The target is a TFIIS N-terminal domain-containing protein from Oryzeae.

Target sequence: MVFQVPHQHWKRFLRAFTSVNEAIEAANPAISRAEFRNTSLKILEMLINENDAARAQELCVVLDDIMIQSLRTLEMVTVKPEMLASTDLVQDVGDLGKHESERVRGLATGIVRGWKASVKAELVKAAAAMEKLS

Starting antibody Fv, numbered sequentially along each chain: VH: QVQLQHSGGGLEQPGGSLRISCAASGFDDDDYDESWVRQAPGKGLQWVSTISGYGGTTHYADSVRGRFTVSRDTSKNMVYLQMNSLRVEDTALYYCVKGDGVFDFWGQGTLVTVSS VL: DIQMTQSPATLSVSPGETVTLSCRASQSVGFDYAWYRHKAGQAPMILVSGANPQHSGAPARFSGSGYGTEFTLTITSLQSEDFAVYYCLQDYKRRGTFGQGTKVEVK

Structure prediction before any mutation:
């Protein structure tokens, strides 16, 4: 399917690149996201200036692939509940559930569901610990 | 067409409270972030607060954190700014703003005056 | 917070001229920025953003350029309504900051 305004497709999800990259780095400082940031910004600049619909669609697919790879990396790191509570990470990844790519939507939705389960498990552990301290 | 209608402005004393409101109409999507921006007399524009479209996460400028609360009633298409512990420097024209990213749509503003 | 520094502070020009306004962020904001025209007695109007450097809701004479830390607004063929104050905004991570404004006035 060809988007009529491809760069507008990604406009509403630009924050997700920032949030995902920062979450990965915060969870594991040994993982540098500098190359991914630079590449995604360059591809976005190309998309914004692209007038040909087929070329613009190709650039959107590249951005989809970069996001998918970034989300798979995000799955592999341990995101602390504090980060979920204190940043827009859940909001920005959750918003990808409205992305036009099923590959992006499915991965993002699965990540949010996994975080929900992980936070719930941590709350149960915390409640048990509080009971022992009383 | 899209409209952002302000209400609730007026005069208060320092230390007082005031709630300002904004009604949205004509928008076909409720995923926009909603923000308040103000302009004090003779000054530039200043961002005050934002409530995110997805999830309703709130953000505040340091100058208002702890005193102002932004909220939304999506069933009524309303955005509110509750302003407590008002100070003279809160005197400004307050704009409500909606955007998908940056601030795309602006209301005409409502004046809040704080003076003793 | 991220500081936005506009230049020039004031610009004196004649109708029909082409001008370029500049804005610099203290750290990268990617494409999370926009330019606004603010005429006295009216609400600010979005002109362009990083993701929409030729915004369909604004006159075609306005175009934006840049990302990261340096951004420009170009106005071709200034009209009478363009003598106003212009603001750049960043809203990286939903924490907005406006520049101090650029006043464009008739020469």
């Amino acid at each position: 399917m060809v988007f009529q305004v491809p760069h507008q497709h990604w406009k509403r999800f630009l924050r997700a690149f920032t949030s995902v990259n920062e979450a990965i780095e915060a969870a594991n400082p040994a993982i540098s996201r500098a190359e991914f940031r630079n590449t995604s910004l360059k591809i976005l600049e190309m998309l914004i200036n692209e007038n040909d619909a087929a070329r613009a669609q190709e650039l959107c697919v590249v951005l989809d692939d970069i996001m998918i790879q970034s989300l798979r990396t995000l799955e592999m790191v341990t995101v602390k509940p504090e980060m979920l509570a204190s940043t827009d990470l859940v909001q920005d990844v959750g918003d990808l559930g409205k992305h036009e790519s099923e590959r992006v939507r499915g991965l993002a939705t699965g990540i949010v569901r996994g975080w929900k389960a992980s936070v719930k498990a941590e709350l149960v552990k915390a409640a048990a610990a509080m009971e022992k301290l009383s | 067409q899209v409209q952002l209608q302000h209400s609730g402005g007026g005069l208060e004393q320092p230390g007082g409270s005031l709630r300002i409101s904004c009604a949205a109409s004509g928008f076909d999507d409720d995923d926009y972030d909603e923000s308040w921006v103000r302009q004090a007399p003779g000054k530039g524009l200043q961002w005050v607060s934002t409530i995110s479209g997805y999830g309703g996460t709130t953000h505040y400028a340091d100058s208002v954190r702890g005193r102002f609360t932004v909220s939304r009633d999506t069933s009524k298409n309303m955005v509110y700014l509750q302003m407590n512990s008002l100070r003279v420097e809160d005197t400004a024209l307050y704009y409500c703003v909606k955007g998908d990213g940056v601030f795309d749509f602006w209301g005409q503003g409502t004046l809040v005056t704080v003076s003793s | 917070d991220i500081q936005m520094t506009q230049s020039p502070a004031t610009l004196s020009v004649s109708p029909g001229e082409t001008v370029t306004l500049s804005c610099r962020a203290s750290q990268s904001v990617g494409f999370d920025y926009a330019w606004y025209r603010h005429k006295a007695g009216q609400a600010p109007m979005i002109l362009v953003s990083g993701a929409n450097p030729q915004h369909s809701g604004a006159p075609a004479r306005f175009s934006g350029s840049g990302y990261g830390t340096e951004f420009t607004l170009t106005i071709t063929s200034l009209q009478s309504e363009d003598f106003a104050v212009y603001y750049c905004l960043q809203d990286y991570k939903r924490r907005g900051t406006f520049g101090q404004g650029t006043k464009v006035e008739v020469k």

Every structure and effect here is computed rather than measured, resting on a prediction model's assessment of the interface.

## Two aliphatic side chains

What do heavy G55L and light D32I do to the starting design? Together they outperform it in silico. Heavy Gly55 only grazes target Gln91, whereas leucine rests against Val90 and Gln91. Light Asp32 hardly reaches target Leu14, while isoleucine settles against Leu14 and Arg15.

Better nonpolar contact may outweigh a lost salt bridge between heavy Asp33 and target Arg15, though neither change is tested alone. This design becomes the parent, the one that further changes build on.

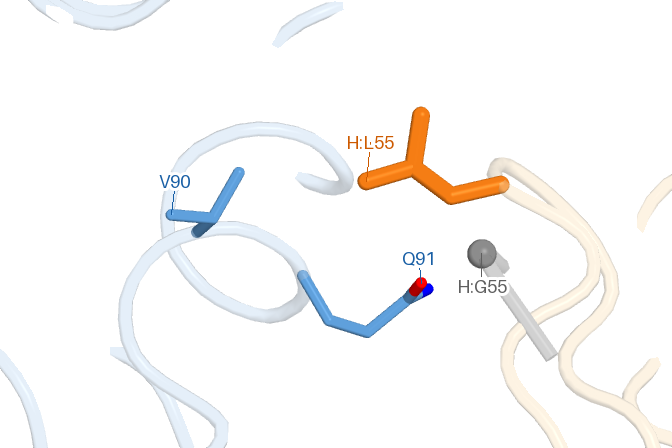
Heavy G55L beside target Val90 and Gln91, with the old side chain in gray, the new one in orange and target residues in blue. Dashes in these pictures mark polar contacts in a single prediction; the text goes by what most predictions agree on, which may be fewer bonds.

## Phenylalanine and proline

How does heavy H59F fare alongside light R94P? The design underperforms the parent in silico by a wide margin. Light Arg94 forms salt bridges with target Asp92 and Asp95, but proline makes no lasting contact. Heavy Phe59 finds target Gln91, which seems poor compensation for the missing charge. Proline may also constrain the loop.

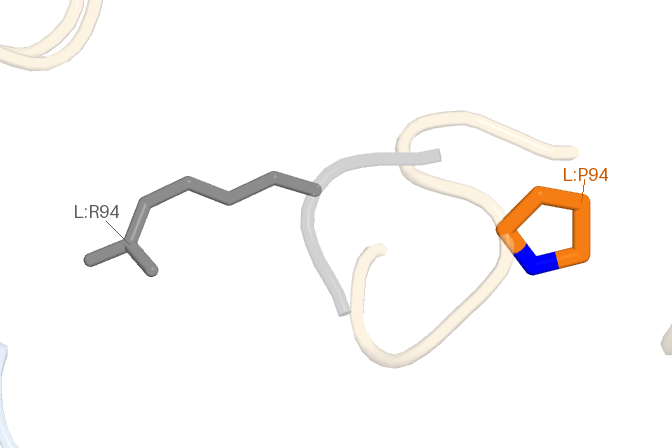
Light R94P, with the old binder overlaid on the new pose.

## One added methyl

Does heavy S52T make a difference? It does, outperforming the parent in silico, and it is carried forward. Serine and threonine both lie against target Gln91 and hydrogen-bond to it, so the contacts do not explain the gain. Threonine's branching may hold the hydroxyl more steadily.

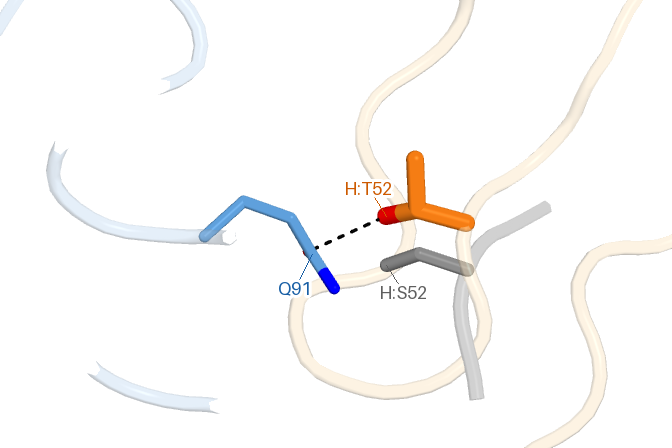
Heavy S52T beside target Gln91.

## Lysine to arginine

What comes of the conservative change light K93R? It underperforms in silico and is set aside. Either side chain forms a salt bridge with target Glu22. The difference may lie across the interface, where heavy Thr52 and Tyr54 lose contact with target Gln91.

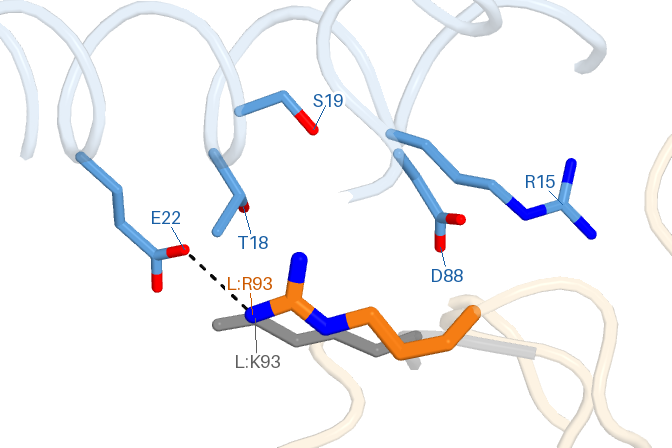
Light K93R with target Arg15, Thr18, Ser19, Glu22 and Asp88.

## CDR-H3 and CDR-L2

What if heavy D100E and D104I join light P53Q and S56G? In silico, the combination underperforms the parent. Heavy Asp100 and Asp104 both pair with target Lys11. Afterward, heavy Glu100 pairs with target Arg12 instead, and heavy Ile104 has no stable partner. Light Gln53 only brushes target Ile48, where proline sat snugly. Either the lost charge pairing or the looser fit could contribute.

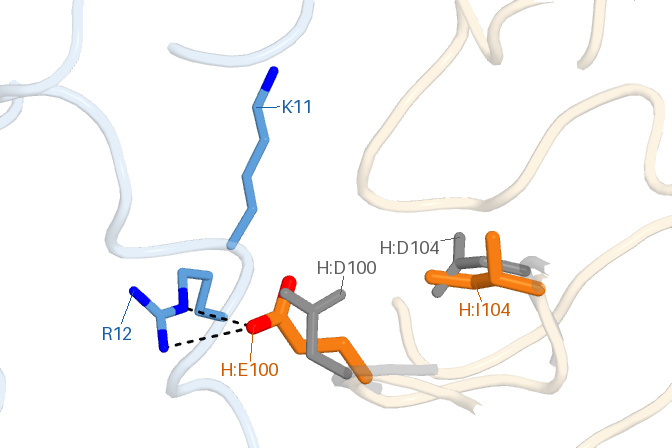
Heavy D100E and D104I near target Lys11 and Arg12.

## One glycine in, one out

How do heavy D33G and light G30L work together? They underperform heavily in silico. Heavy Gly33 gives up a marginal contact with target Arg15, and light Leu30 merely skims target Leu14, Thr18 and Leu41. These local differences explain little, but heavy Thr52 and Tyr54 again let go of target Gln91, which may matter more.

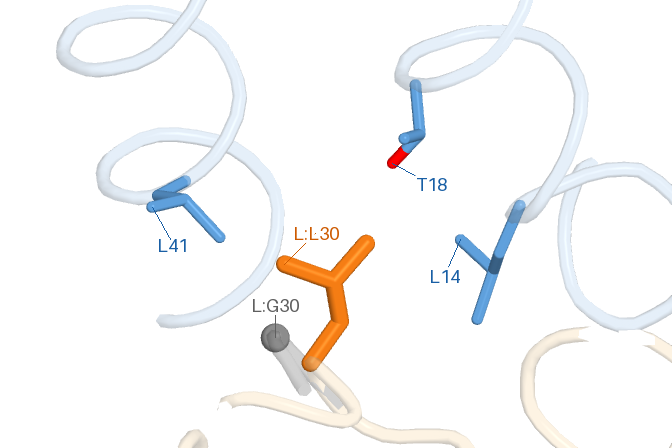
Light G30L near target Leu14, Thr18 and Leu41.

## Rearranging the aromatics

What happens with heavy D31G and Y54F plus light Y92N and R94Y? The result underperforms the parent sharply in silico. Heavy Gly31 loses the salt bridge to target Lys98, and light Asn92 no longer leans on target Thr18. Heavy Phe54 slides from target Gln91 toward Gly97 and Lys98.

Light Tyr94 hydrogen-bonds to target Asp92 and Asp95, where arginine made salt bridges. A neutral hydroxyl probably suits this acidic patch less well, although the changes cannot be separated.

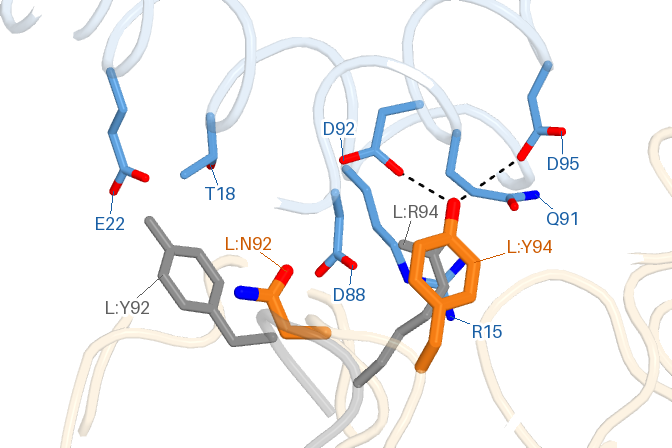
Light R94Y and Y92N with target Arg15, Thr18, Glu22, Asp88, Gln91, Asp92 and Asp95.

## An aspartate in CDR-H2

What is the effect of heavy G56D alone? This design underperforms in silico. Glycine lightly touches target Gln91, while aspartate finds no steady partner. Nearby, heavy Tyr54 leaves target Gln91 and heavy Leu55 leaves target Val90, suggesting that glycine's backbone freedom helps position its neighbors.

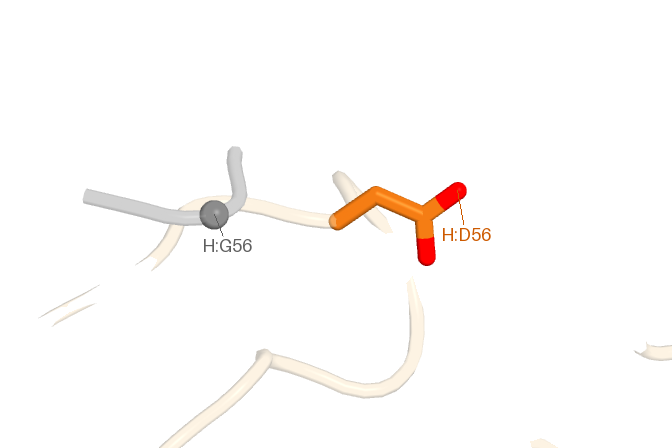
A close-up of heavy G56D.

## A pair of tryptophans

How does the interface respond to light S56W and D91W? The pair underperforms the parent in silico. Light Trp56 scarcely reaches target Gln4. Light Trp91 keeps a backbone hydrogen bond with target Arg15 but lacks aspartate's salt bridge to it. That loss is a plausible cause, as is the departure of heavy Thr52 and Tyr54 from target Gln91.

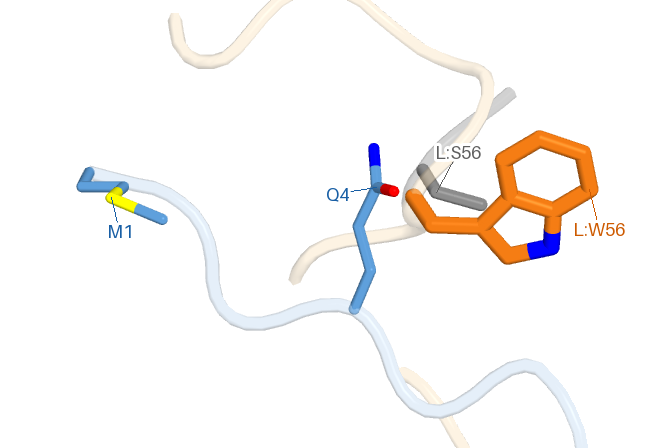
Light S56W near target Met1 and Gln4.

## Changes across three loops

Where do heavy G53S and G101N lead when combined with light Y92L and K93R? This set outperforms the parent in silico, and all four changes are kept. Heavy Gly101 offers only a backbone hydrogen bond to target Arg15. Asparagine retains it and adds hydrogen bonds to Arg15 and the backbone of target Lys11. Heavy Asp33 also regains its salt bridge with target Arg15, while heavy Asp104 loses its own with Lys11.

The other changed positions keep much the same contacts, and light K93R underperformed alone. Heavy Asn101 is therefore the likeliest contributor, though no design isolates it.

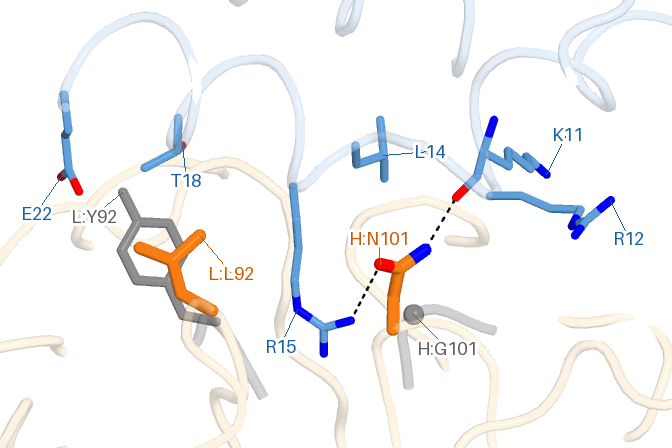
Heavy G101N and light Y92L with target Lys11, Arg12, Leu14, Arg15, Thr18 and Glu22.

## Branched side chains and an arginine

What about heavy T52V, L55R and N101I with light R94V? They greatly underperform the new parent in silico, and the pose shifts. Heavy Val52 loses target Gln91, heavy Ile101 trades its hydrogen bonds for contact with target Trp10 and Leu14, and light Val94 cannot form salt bridges. Heavy Arg55 takes over target Asp92 and Asp95, so simply supplying a charge to that patch appears insufficient.

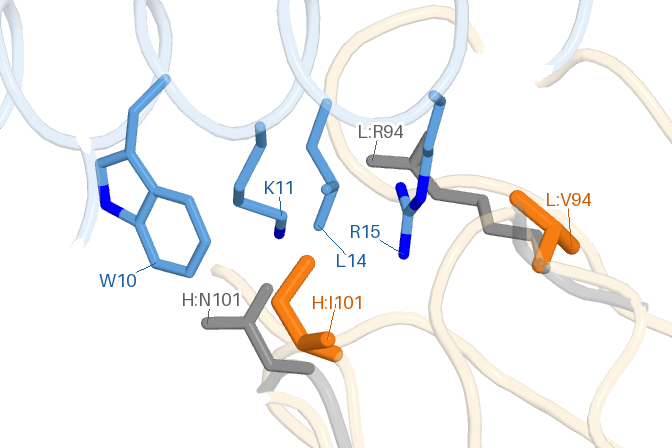
Heavy N101I and light R94V with target Trp10, Lys11, Leu14 and Arg15, the old binder overlaid on the new pose.

## Trading acid and amide

How do heavy D100Q and N101D fare with light G50T and L92I? In silico they underperform, so the parent stays. Heavy Asp101 gains a salt bridge to target Lys11 but drops asparagine's added hydrogen bonds. Light Thr50 meets target Leu44, while light Phe31 moves from target Glu45 and Ile48 toward Leu14 and Phe17. With gains and losses mixed, the contacts offer no clear cause.

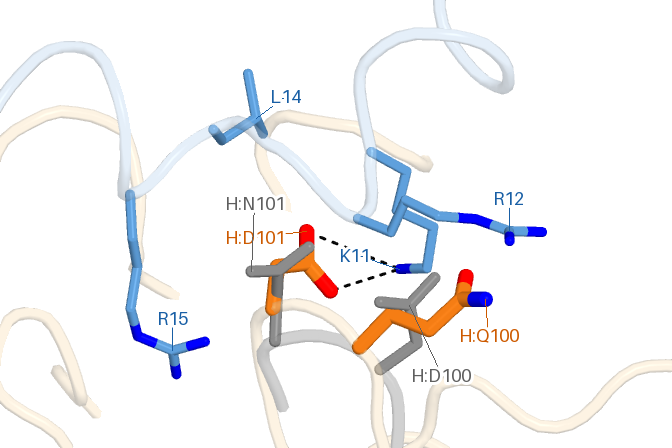
Heavy N101D and D100Q with target Lys11, Arg12, Leu14 and Arg15.

## Charges in CDR-L3

What follows from light R93D and R94K? The design underperforms by a large margin in silico. Light Asp93 loses the salt bridge to target Glu22, whose charge it now shares. Light Lys94 still lies against target Arg15 and Asp88 but makes none of arginine's salt bridges. Arginine's broad guanidinium group may span these acids better, though the neighboring charge reversal could also be responsible.

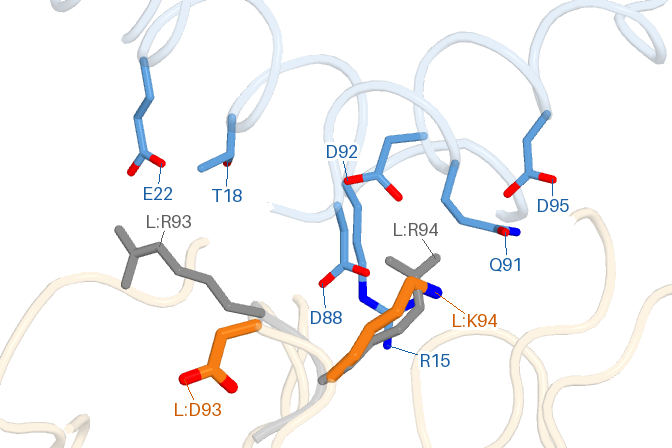
Light R94K and R93D with target Arg15, Thr18, Glu22, Asp88, Gln91, Asp92 and Asp95.

## Redistributing aspartates

What do heavy D30S and D31Y do together with light S56N and R94D? They underperform the parent severely in silico. Heavy Tyr31 meets target His7 and forfeits the salt bridges to Arg12 and Lys98. Light Asp94 abandons the acidic patch for target Lys11 and Arg15, and the pose shifts, plausibly following the altered charges. Heavy position 30 and light position 56 have no stable contact before or after.

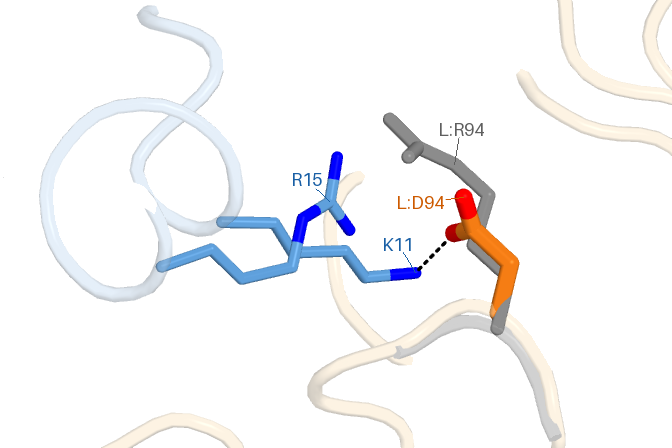
Light R94D with target Lys11 and Arg15, the old binder overlaid on the new pose.

## What this target wants

The tenth design is the best overall and far outperforms the start in silico. It carries heavy S52T, G53S, G55L and G101N, with light D32I, Y92L and K93R.

Final sequence: VH: QVQLQHSGGGLEQPGGSLRISCAASGFDDDDYDESWVRQAPGKGLQWVSTITSYLGTTHYADSVRGRFTVSRDTSKNMVYLQMNSLRVEDTALYYCVKGDNVFDFWGQGTLVTVSS VL: DIQMTQSPATLSVSPGETVTLSCRASQSVGFIYAWYRHKAGQAPMILVSGANPQHSGAPARFSGSGYGTEFTLTITSLQSEDFAVYYCLQDLRRRGTFGQGTKVEVK

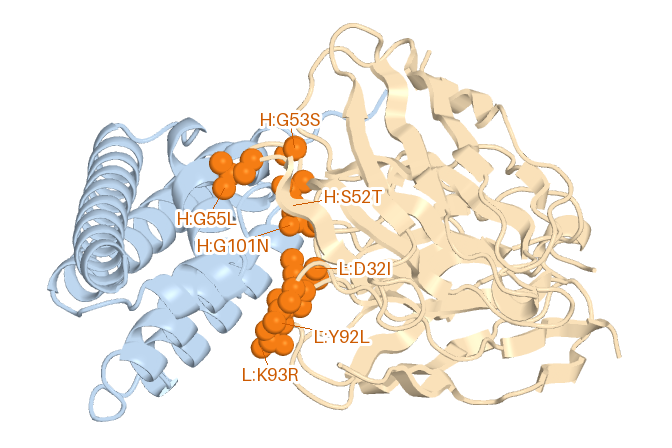
The final complex, with the target in pale blue, the binder in pale orange and side chains that differ from the start as orange spheres.

The predictions favor matched charges. Light Arg94 faces target Asp88, Asp92 and Asp95, and every design replacing it falls far behind, although always alongside other changes. A basic residue at light 93 suits target Glu22, while aspartates suit heavy 31, facing target Arg12 and Lys98, and heavy 33 and light 91, facing target Arg15.

They also favor compact hydrogen-bonding side chains: heavy Thr52 at target Gln91, and probably heavy Asn101 at target Lys11 and Arg15. Nonpolar contact comes from heavy Leu55 on target Val90, light Ile32 on target Leu14, and light Phe31 and Pro53 around target Ile48.

The predictions argue against removing or reversing those charges, putting aspartate in place of heavy Gly56, or drawing heavy Thr52 and Tyr54 away from target Gln91.